# Minibinder Mutations Against a DNA Polymerase III Delta N-Terminal Domain

The target was the DNA polymerase III delta N-terminal domain-containing protein from Candidatus Daviesbacteria.

Target sequence: MKVLLLHGPAQISSRSKLLNLKKDFESSGIVTFPTGSNLPDILGAISTPSLLSNNQLIILENPPEDLVFNSSLFPDHLPKGELRSSLILWFDHEVSTKKPILEEVKKNKGQILFFPAEKEASIFPFLDLLASRDKKAFVEISRLQKTHEKFSDLQYLMTMIFYLLRTLLITPANAAPFVRQKLDKQRKNFSQDELKNLYKFVLVTDFKIKSGLLDLKQAEFLLINKFAR

Starting minibinder, the first incumbent: MRSIIEELIEYFSDDEELVLAFLRNKDNQRRIARRIERLRAKGKSHEEIFMVLLTMIYIGITAYYFPPDSGSEDDFKELYRILEED

Computed backbone of the complex, before any changes:
Amino acid sequence: MKVLLLHGPAQISSRSKLLNLKKDFESSGIVTFPTGSNLPDILGAISTPSLLSNNQLIILENPPEDLVFNSSLFPDHLPKGELRSSLILWFDHEVSTKKPILEEVKKNKGQILFFPAEKEASIFPFLDLLASRDKKAFVEISRLQKTHEKFSDLQYLMTMIFYLLRTLLITPANAAPFVRQKLDKQRKNFSQDELKNLYKFVLVTDFKIKSGLLDLKQAEFLLINKFAR
Amino acid sequence: MRSIIEELIEYFSDDEELVLAFLRNKDNQRRIARRIERLRAKGKSHEEIFMVLLTMIYIGITAYYFPPDSGSEDDFKELYRILEED
């Protein structure tokens, strides 16, 4: 069984990595144990790999940091190229180097990926270009995608575009004065009816994506063009 | 015949965990149930109800992608008021 541990303060990045990894597996082969799951159920699942599938993914969210794997789960003799079960341990925080789970992953030849706090990768310059109705949004999203995998996550992109439209329709109640001023300026680029129509267009686009009718580049093209003048 | 909740989960397909995370909160389950009842009482179609529930999901999953500044219940109610005036 391949073992991967994802941890660190950058939850958006670690979560995007997890979601991308899930795409290599059929949904019927994915079992997720959320935070607070019953420990015996977790241990039962990782100790008894499916005999009917060589391509199963088990995901543990915030499992005990002293979890011990049964050594019989990781046979040394499986040939290369066979599909096999994978185990992902996802934490919403940085796991201390003193915690036993890190050594347990290493003992099983697993990988540990740390996601440090992100300081320079922001979707917000792209969203600001959309709100300015500026075709430079094409350039900005392409720039972000060259170095940051999370900006190629279509679900993340859709979520943030819906967020933009929500803040243009309704100023957040707790917005700082400078945020209110920025939103007030950005709203001048749209009528209220345009914003409602954009919201409906983004919903229709989301439906097309989920139905397999649009890929990432097609969706970006349609969305940015609908915003741009 | 599948329930509208099962349709929402299937709709997200590979990203169904976003919907499941939202639904783990029993307050969210109650809000969805009440919203479905209100919309059916107003005679809204299945498709119309589905699109309203998608909006609820997208507000809720902002916290999953961007935890510190997720949308609030008040933002959700105000957004629906504006969109329903269509």
């Amino acid at each position: 069984m391949k073992v991967l541990l994802l941890h660190g303060p950058a939850q958006i990045s670690s979560r995007s990595k997890l979601l991308n990894l899930k795409k290599d597996f059929e949904s019927s082969g994915i079992v997720t144990f959320p935070t607070g799951s019953n420990l015996p159920d977790i241990l039962g699942a990782i100790s008894t790999p499916s005999l009917l599938s060589n391509n199963q993914l088990i995901i543990l969210e915030n499992p005990p940091e002293d979890l011990v794997f049964n050594s019989s789960l990781f046979p040394d003799h499986l040939p290369k190229g066979e599909l096999r079960s994978s185990l992902i341990l996802w934490f919403d925080h940085e796991v201390s180097t003193k915690k036993p789970i890190l050594e347990e992953v290493k003992k099983n030849k697993g990988q540990i990926l740390f996601f440090p706090a992100e300081k320079e990768a922001s979707i917000f310059p792209f969203l600001d270009l959309l709100a300015s109705r500026d075709k430079k949004a094409f350039v900005e999203i392409s720039r972000l995608q060259k170095t940051h995998e999370k900006f190629s996550d279509l679900q993340y992109l859709m979520t943030m575009i819906f967020y933009l439209l929500r803040t243009l329709l309704i100023t957040p109640a707790n917005a700082a004065p400078f945020v209110r001023q920025k939103l007030d300026k950005q709203r001048k680029n749209f009528s209220q009816d345009e914003l409602k129509n954009l919201y409906k267009f983004v919903l229709v686009t989301d439906f097309k994506i989920k139905s397999g009718l649009l890929d990432l580049k097609q969706a970006e093209f349609l969305l940015i063009n609908k915003f741009a003048r | 015949m599948r329930s509208i909740i099962e349709e929402l989960i299937e709709y997200f397909s590979d990203d169904e965990e976003l919907v499941l995370a939202f639904l783990r909160n029993k307050d969210n389950q109650r809000r969805i149930a009440r919203r479905i009842e209100r919309l059916r009482a107003k005679g809204k179609s299945h498709e119309e109800i589905f699109m309203v529930l998608l909006t609820m999901i997208y507000i809720g999953i902002t916290a999953y992608y961007f935890p510190p500044d997720s949308g609030s219940e008040d933002d959700f109610k105000e957004l629906y008021r504006i969109l329903e005036e269509d």

Every structure and every effect described here was computed by a model, and none has been tested at the bench.

## Helix 5 beside R166 and I170

The first mutant carried a single mutation, L79R, in helix 5 of the binder, and it brought a large predicted loss. In the incumbent, L79 lay against the target's R166, L169 and I170. With R79 in its place, the model could not settle on a way for the two proteins to dock. A likely reason is charge: the mutation put a positive side chain into a greasy contact that also held the target's own positive R166. The incumbent was kept.

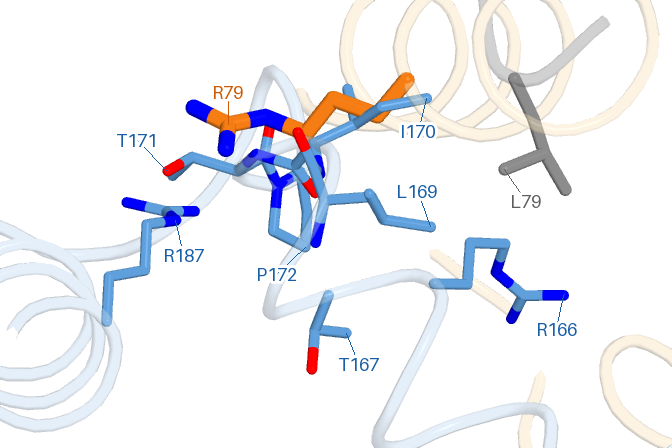
Close-up of L79R laid onto the incumbent's pose, with the old side chain in gray, the new one in orange and target residues including R166, L169 and I170 in blue. Dashes in these pictures mark polar contacts in a single prediction; some don't hold up in repeat predictions, and the text doesn't count them.

## Helix 1 and helix 4 around Q155 and D206

Y11W/Y58H/I61R/L79Y changed helix 1, two positions in helix 4 and one in helix 5. The result was a large predicted loss, with no trustworthy docked arrangement. Before the change, binder Y11 hydrogen-bonded to D206 and to the backbone of D206 and F207. Y58 hydrogen-bonded to Q155, D206 and K210 while its ring rested on M158, T159 and F162. I61 made only slight contact with Q155 and T159, and L79 covered R166, L169 and I170. The mutant put two well-connected tyrosines at risk at once, which may have contributed, but the four mutations cannot be separated. None was carried forward.

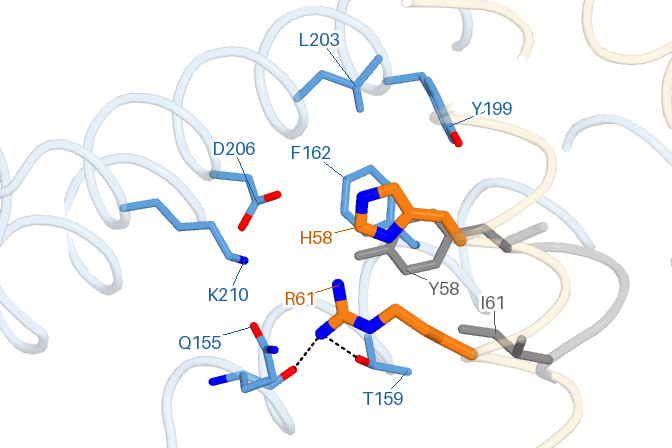
Close-up of Y58H and I61R, with target residues including Q155, F162, D206 and K210.

The next mutant, D15N/L18Y/Y64D/D69F, spanned the loop after helix 1, helix 2, helix 4 and the loop beyond it. It too suffered a large predicted loss, and its placement on the target became unreliable. In the incumbent, D15 and L18 both touched the target's Q155, Y64 hydrogen-bonded to R15 and lay over it, and D69 just grazed Y163. Y64D removed an aromatic ring from R15, a plausible cost, though the other three mutations could matter as much. The incumbent was unchanged.

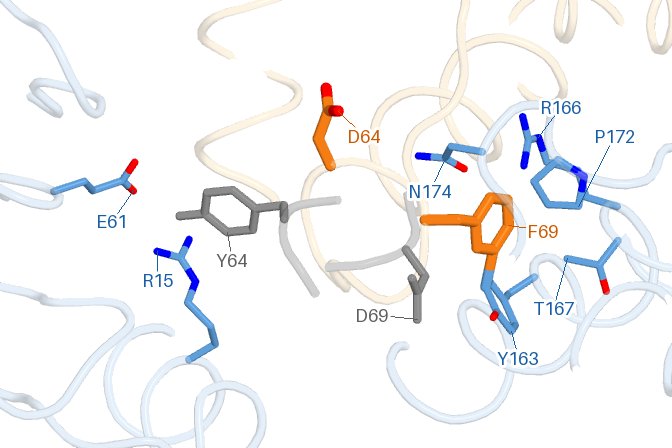
Close-up of D69F and Y64D, with target residues including R15, Y163 and R166.

T62Y, alone in helix 4, also gave a large predicted loss. The incumbent's T62 was a small side chain resting against the target's Y163. The model found no dependable pose once tyrosine replaced it. Size is the simplest inference: the much larger ring probably did not fit where threonine had. T62 stayed.

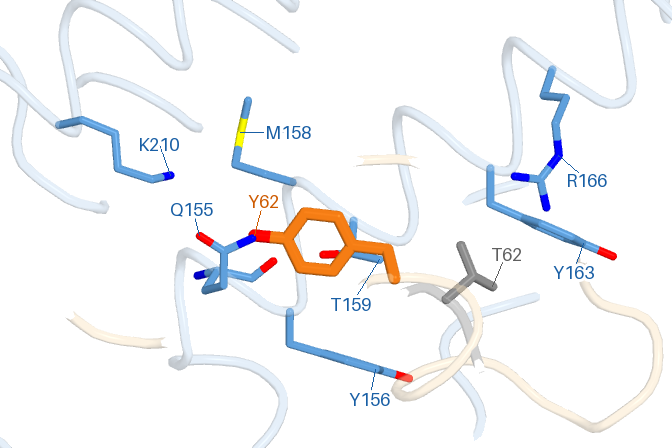
Close-up of T62Y laid onto the incumbent's pose, with target residues including T159, Y163 and R166.

E17Q/L54E/Y58A/Y64F combined one mutation in helix 2 with three in helix 4, and a large predicted loss followed. The incumbent's E17 formed a salt bridge with K22, although it also sat near the like-charged E61. L54 had a marginal contact with L203, Y58 made its broad set of contacts around Q155 and D206, and Y64 hydrogen-bonded to R15. In the mutant, no docked position could be trusted. Y58A removed both a ring and a hydroxyl from a busy site, which probably hurt, but this mutant does not prove it. All four original residues were retained.

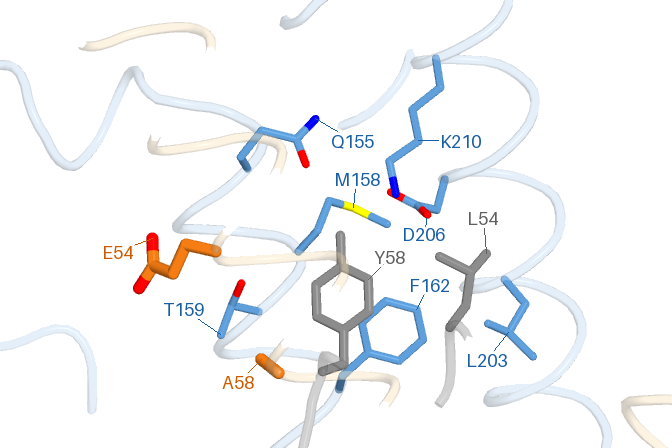
Close-up of Y58A and L54E, with target residues including Q155, F162, L203 and D206.

## The N-terminal helices beside K23, D206 and Q155

D14E, in the loop after helix 1, made no real predicted difference. Both D14 and E14 came only marginally near the target's K23. The mutation kept the negative charge and merely lengthened the side chain, in keeping with the flat result. It was not adopted.

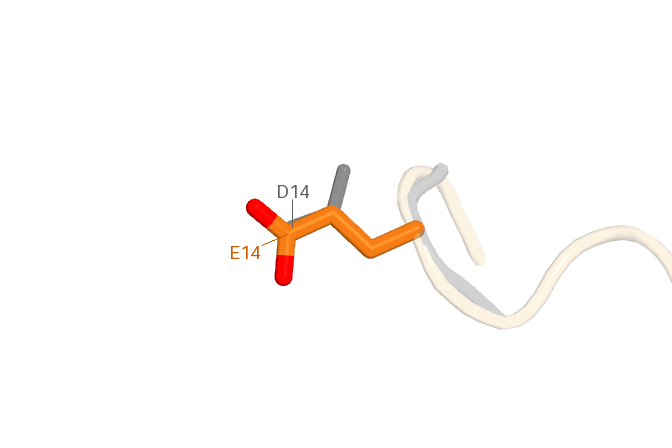
Close-up of D14E, with the incumbent laid onto the mutant's pose and no target residue close enough to be drawn.

Y11F tested helix 1 by removing a single hydroxyl, and it gave a plain predicted loss. Y11 had hydrogen-bonded to D206 and to the backbone of D206 and F207, with its ring against D206, F207 and K210. F11 kept only the contact with F207. Nearby, E16 gained a salt bridge with K210 and V19 gained contacts with Q155, while F12, D15 and Y58 each lost a contact with Q155. The missing hydroxyl, and the hydrogen bonds that went with it, probably account for much of the loss. Y11 remained in the incumbent.

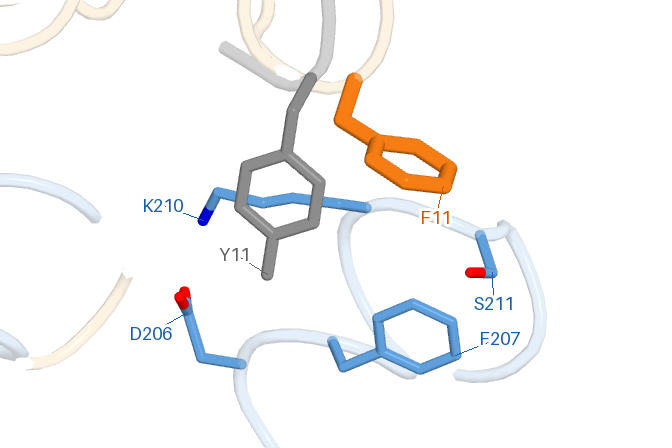
Close-up of Y11F, with target residues D206, F207, K210 and S211.

E17F replaced an acidic residue of helix 2 with an aromatic one, at the cost of a plain predicted loss. E17 had paired with the target's K22, despite the nearby E61. F17 rested on R15 and L19 instead, and elsewhere the binder's E85 formed a salt bridge with K196. These new contacts evidently did not compensate, perhaps because the favorable charge pairing with K22 was gone. E17 was kept.

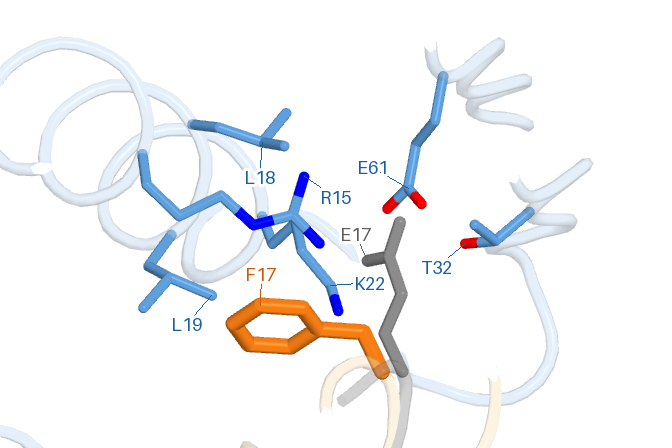
Close-up of E17F, with target residues including R15, L19, K22 and E61.

L18E, one position along in helix 2, caused a large predicted loss. L18 had touched only Q155 of the target, yet with E18 the model lost any reliable view of the complex. That single contact does not explain so large an effect. Placing a charge where a greasy side chain had been is one possible cause. The incumbent kept L18.

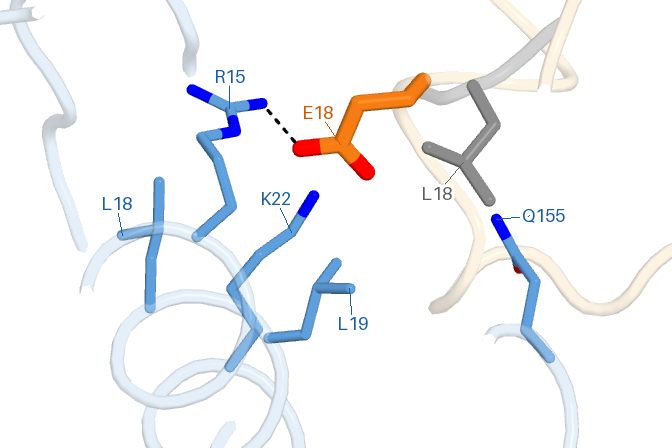
Close-up of L18E, with target residues including L19, K22 and Q155.

## Helix 5 and the outer contacts

E78S, in helix 5, left the prediction about where it was. E78 had lain against the target's I170, and S78 kept only a trace of that contact. Since a shorter, uncharged side chain did about as well, the glutamate's charge seems to have counted for little here. The incumbent nevertheless stayed as it was.

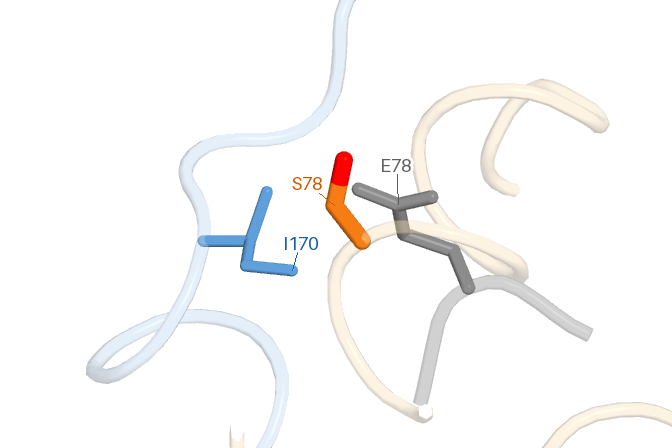
Close-up of E78S, with target residue I170.

Y11E/E17A/R24K/Y58F altered helix 1, two positions in helix 2 and one in helix 4, and the outcome was a large predicted loss. The incumbent had used Y11 at D206 and F207, E17 at K22, R24 against P34, and Y58 at Q155, D206 and K210. No convincing pose remained to show what replaced those contacts. Y11E would have set a negative charge near the target's negative D206, a reasonable suspect, but the mutations were not tested apart. None was taken up.

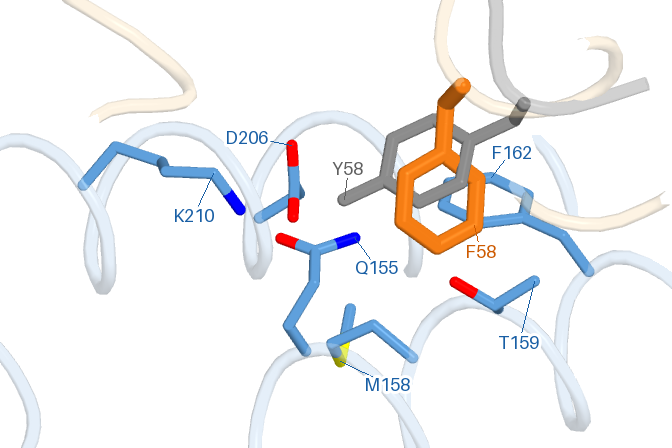
Close-up of Y58F laid onto the incumbent's pose, with target residues including Q155, F162, D206 and K210.

F12Y/R24M/E78D/D86E touched the loop after helix 1, helix 2, helix 5 and the last residue of the binder. It produced a plain predicted loss. Y12 still lay against K210 but gave up Q155, and M24 lost R24's contact with P34. D78 kept its contact with I170, and E86 kept the salt bridge with K200. Y11 also lost contact with D206, including a hydrogen bond to its backbone, and D15 let go of Q155. The damage therefore appeared around helices 1 and 2 rather than at positions 78 and 86, but no single mutation can be blamed. The incumbent held.

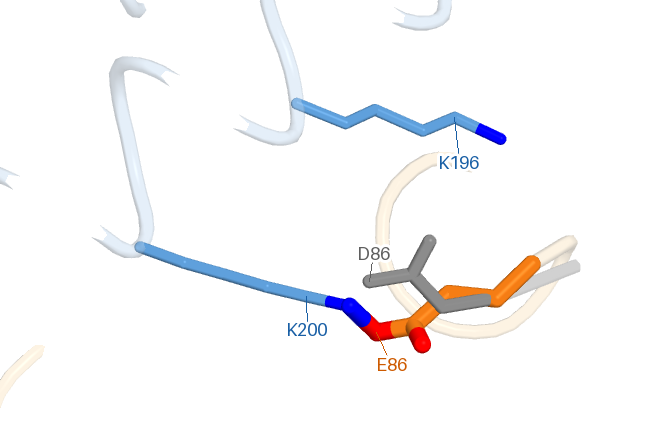
Close-up of D86E, with target residues K196 and K200.

## Helix 4 and its neighbors

V52L, in helix 4, gave a plain predicted gain and became the new incumbent. Neither V52 nor L52 had a lasting contact with the target. Elsewhere, the binder's D75 came to rest on I170 and P172, while L79 lost its contact with I170. These shifts do not clearly explain the gain. The larger greasy side chain may have helped the binder's own packing, but the target contacts cannot show that.

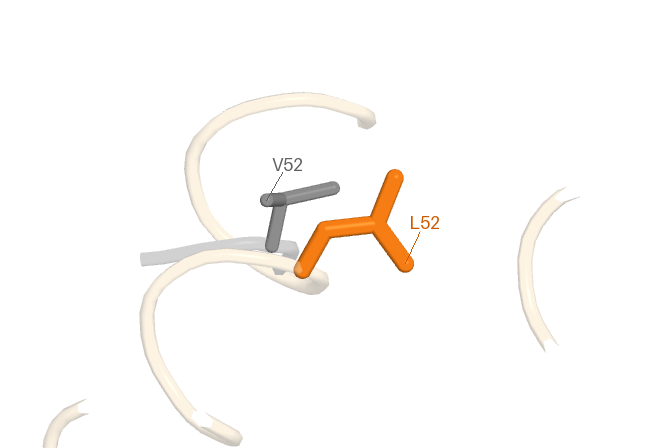
Close-up of V52L, with no target residue close enough to be drawn.

M51I/T55G/P68S/L83V was built on V52L and changed two positions in helix 4, one in the following loop and one in helix 5. It brought a further plain predicted gain, and all four mutations were carried forward. M51 had touched L203; I51 reached L203, V204 and F207. T55 had hydrogen-bonded to Y199, and G55 kept a hydrogen bond to that residue through its backbone. P68 had no lasting target contact, whereas S68 hydrogen-bonded to N62 and D92. V83 still rested on Y199, as L83 had. E17, L18 and E47 gained contacts with K23, L19 and F207, while F12 and D15 lost theirs with Q155 and K210. The added greasy contact at position 51 and the polar ones at 68 are both plausible contributors, but the gain belongs to the set.

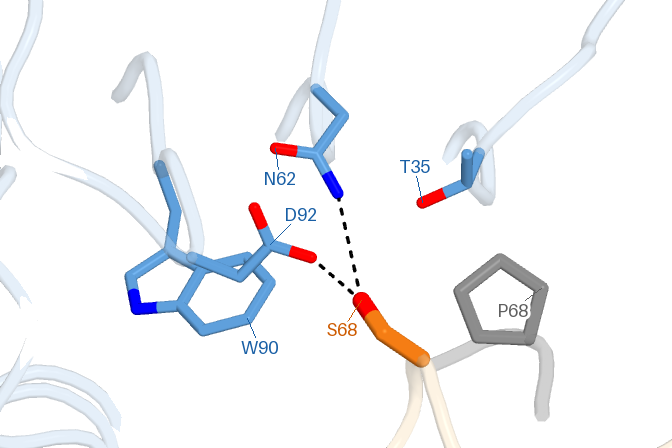
Close-up of P68S, with the previous incumbent laid onto the mutant's pose and target residues T35, N62, W90 and D92.

## The loop from F66 to D69, with helix 5

D69G removed a side chain from the loop after helix 4, and a plain predicted loss resulted. In the current incumbent, D69 hydrogen-bonded to the target's Y163 and touched its ring, while its backbone hydrogen-bonded to R166. G69 was left with faint contact to Y163 and P172. D15 gained a salt bridge with K210, but E17, E47 and G55 lost contacts with K23, F207 and Y199. Glycine has no side chain with which to replace aspartate's polar contact, which probably explains part of the loss. D69 was retained.

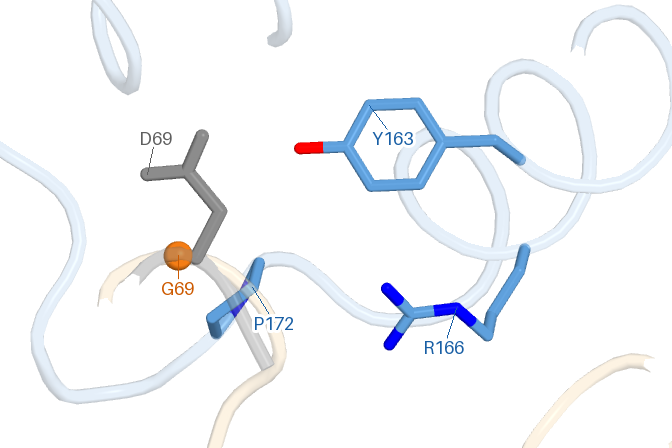
Close-up of D69G, with target residues Y163, R166 and P172.

P67K, two positions earlier in the loop, led to a large predicted loss. P67 had rested on the target's R15 and W90. K67 made only a glancing contact with Q11, and neighboring S68 lost its hydrogen bonds to N62 and D92. Lysine's positive charge was probably unwelcome near R15, which carries the same charge. The incumbent kept its proline.

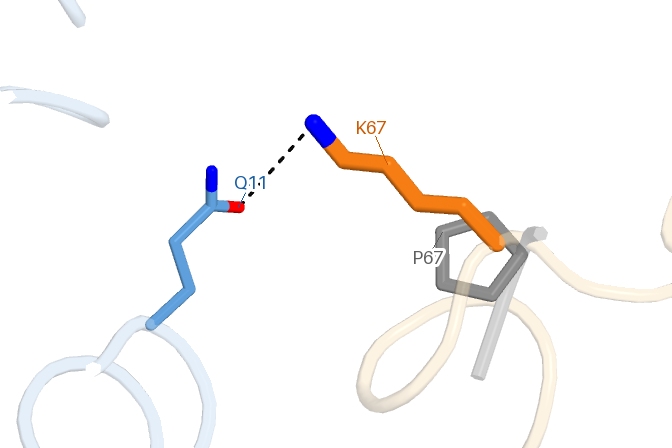
Close-up of P67K, with the incumbent laid onto the mutant's pose and target residue Q11.

L18F/F66I/P67V/D75E joined one mutation in helix 2 to two in the loop and one in helix 5. The predicted loss was large, and the model gave no credible docked structure. The incumbent had placed L18 on L19, F66 on I12, M160 and Y163, and P67 on R15 and W90. D75 touched I170 and hydrogen-bonded to the backbone of A173. F66I took an aromatic ring away from a greasy patch, which may have mattered, but the four mutations remain entangled. None was kept.

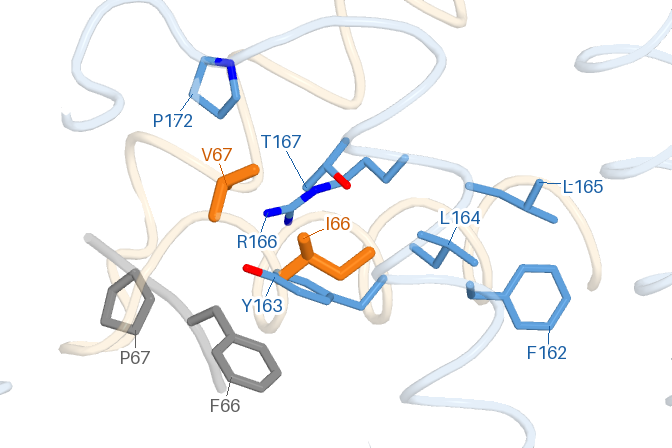
Close-up of F66I and P67V laid onto the incumbent's pose, with target residues including F162, Y163 and R166.

## Helix 5 at position 79

L79Q returned to helix 5 and produced a large predicted loss. In the current incumbent, L79 lay against R166 and I170; with Q79, the docking prediction fell apart. Glutamine carries no charge, so repulsion from R166 cannot be the whole story at this position. Together with L79R, the result suggests that a polar side chain is poorly suited to this greasy contact. L79 stayed in place.

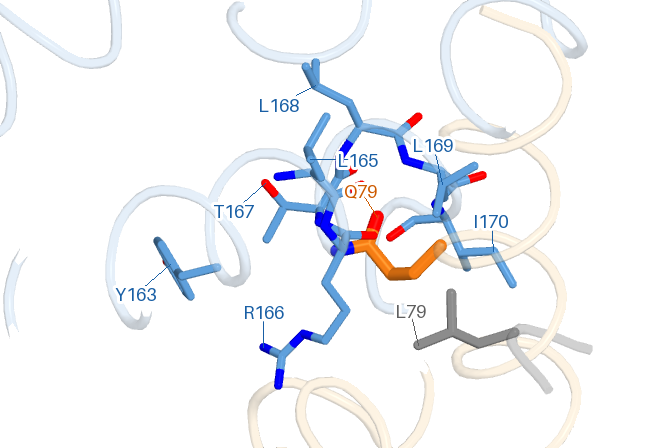
Close-up of L79Q laid onto the incumbent's pose, with target residues including R166, L169 and I170.

## The complete design

The best design was therefore the one carrying V52L/M51I/T55G/P68S/L83V, with a large predicted gain over the starting minibinder.

Final minibinder: MRSIIEELIEYFSDDEELVLAFLRNKDNQRRIARRIERLRAKGKSHEEIFILLLGMIYIGITAYYFPSDSGSEDDFKELYRIVEED

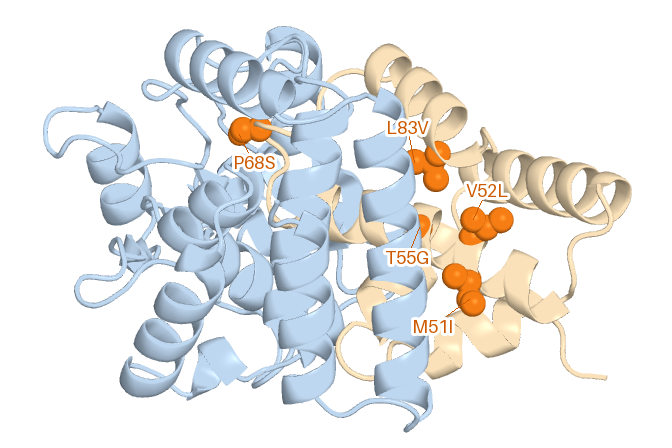
The whole final complex, with the target in pale blue, the binder in pale orange and the side chains that differ from the start shown as orange spheres.

## What this target wants from a binder

The predictions favor a binder whose helix 5 presents a greasy side chain at position 79 to the target's R166 and I170. Both single polar replacements there were heavily penalized. Position 78, beside I170, appears far more forgiving.

On the D206 and F207 side, they favor tyrosine at position 11, where losing the hydroxyl alone was costly. Y58 spans Q155, D206 and K210 and looks equally worth keeping, but it was only ever changed alongside other residues. A greasy residue at 51 suits L203, V204 and F207, though its benefit was seen only as part of a set.

In helix 2, the predictions favor an acidic residue at 17, near K22 and K23, and leucine rather than a charged residue at 18. In helix 4, a small residue such as threonine is preferred at 62, beside Y163, and tyrosine looks too large. Y64, which contacts R15, is best left alone until it has been tested singly.

In the loop, proline at 67 suits R15 and W90, and a positive charge there should be avoided. Aspartate at 69 is favored for its contacts with Y163 and R166. Serine at 68 can reach N62 and D92, although its own share of the gain is unknown. V52L is a reminder that a mutation away from the target can also improve the prediction, for reasons the contacts do not reveal.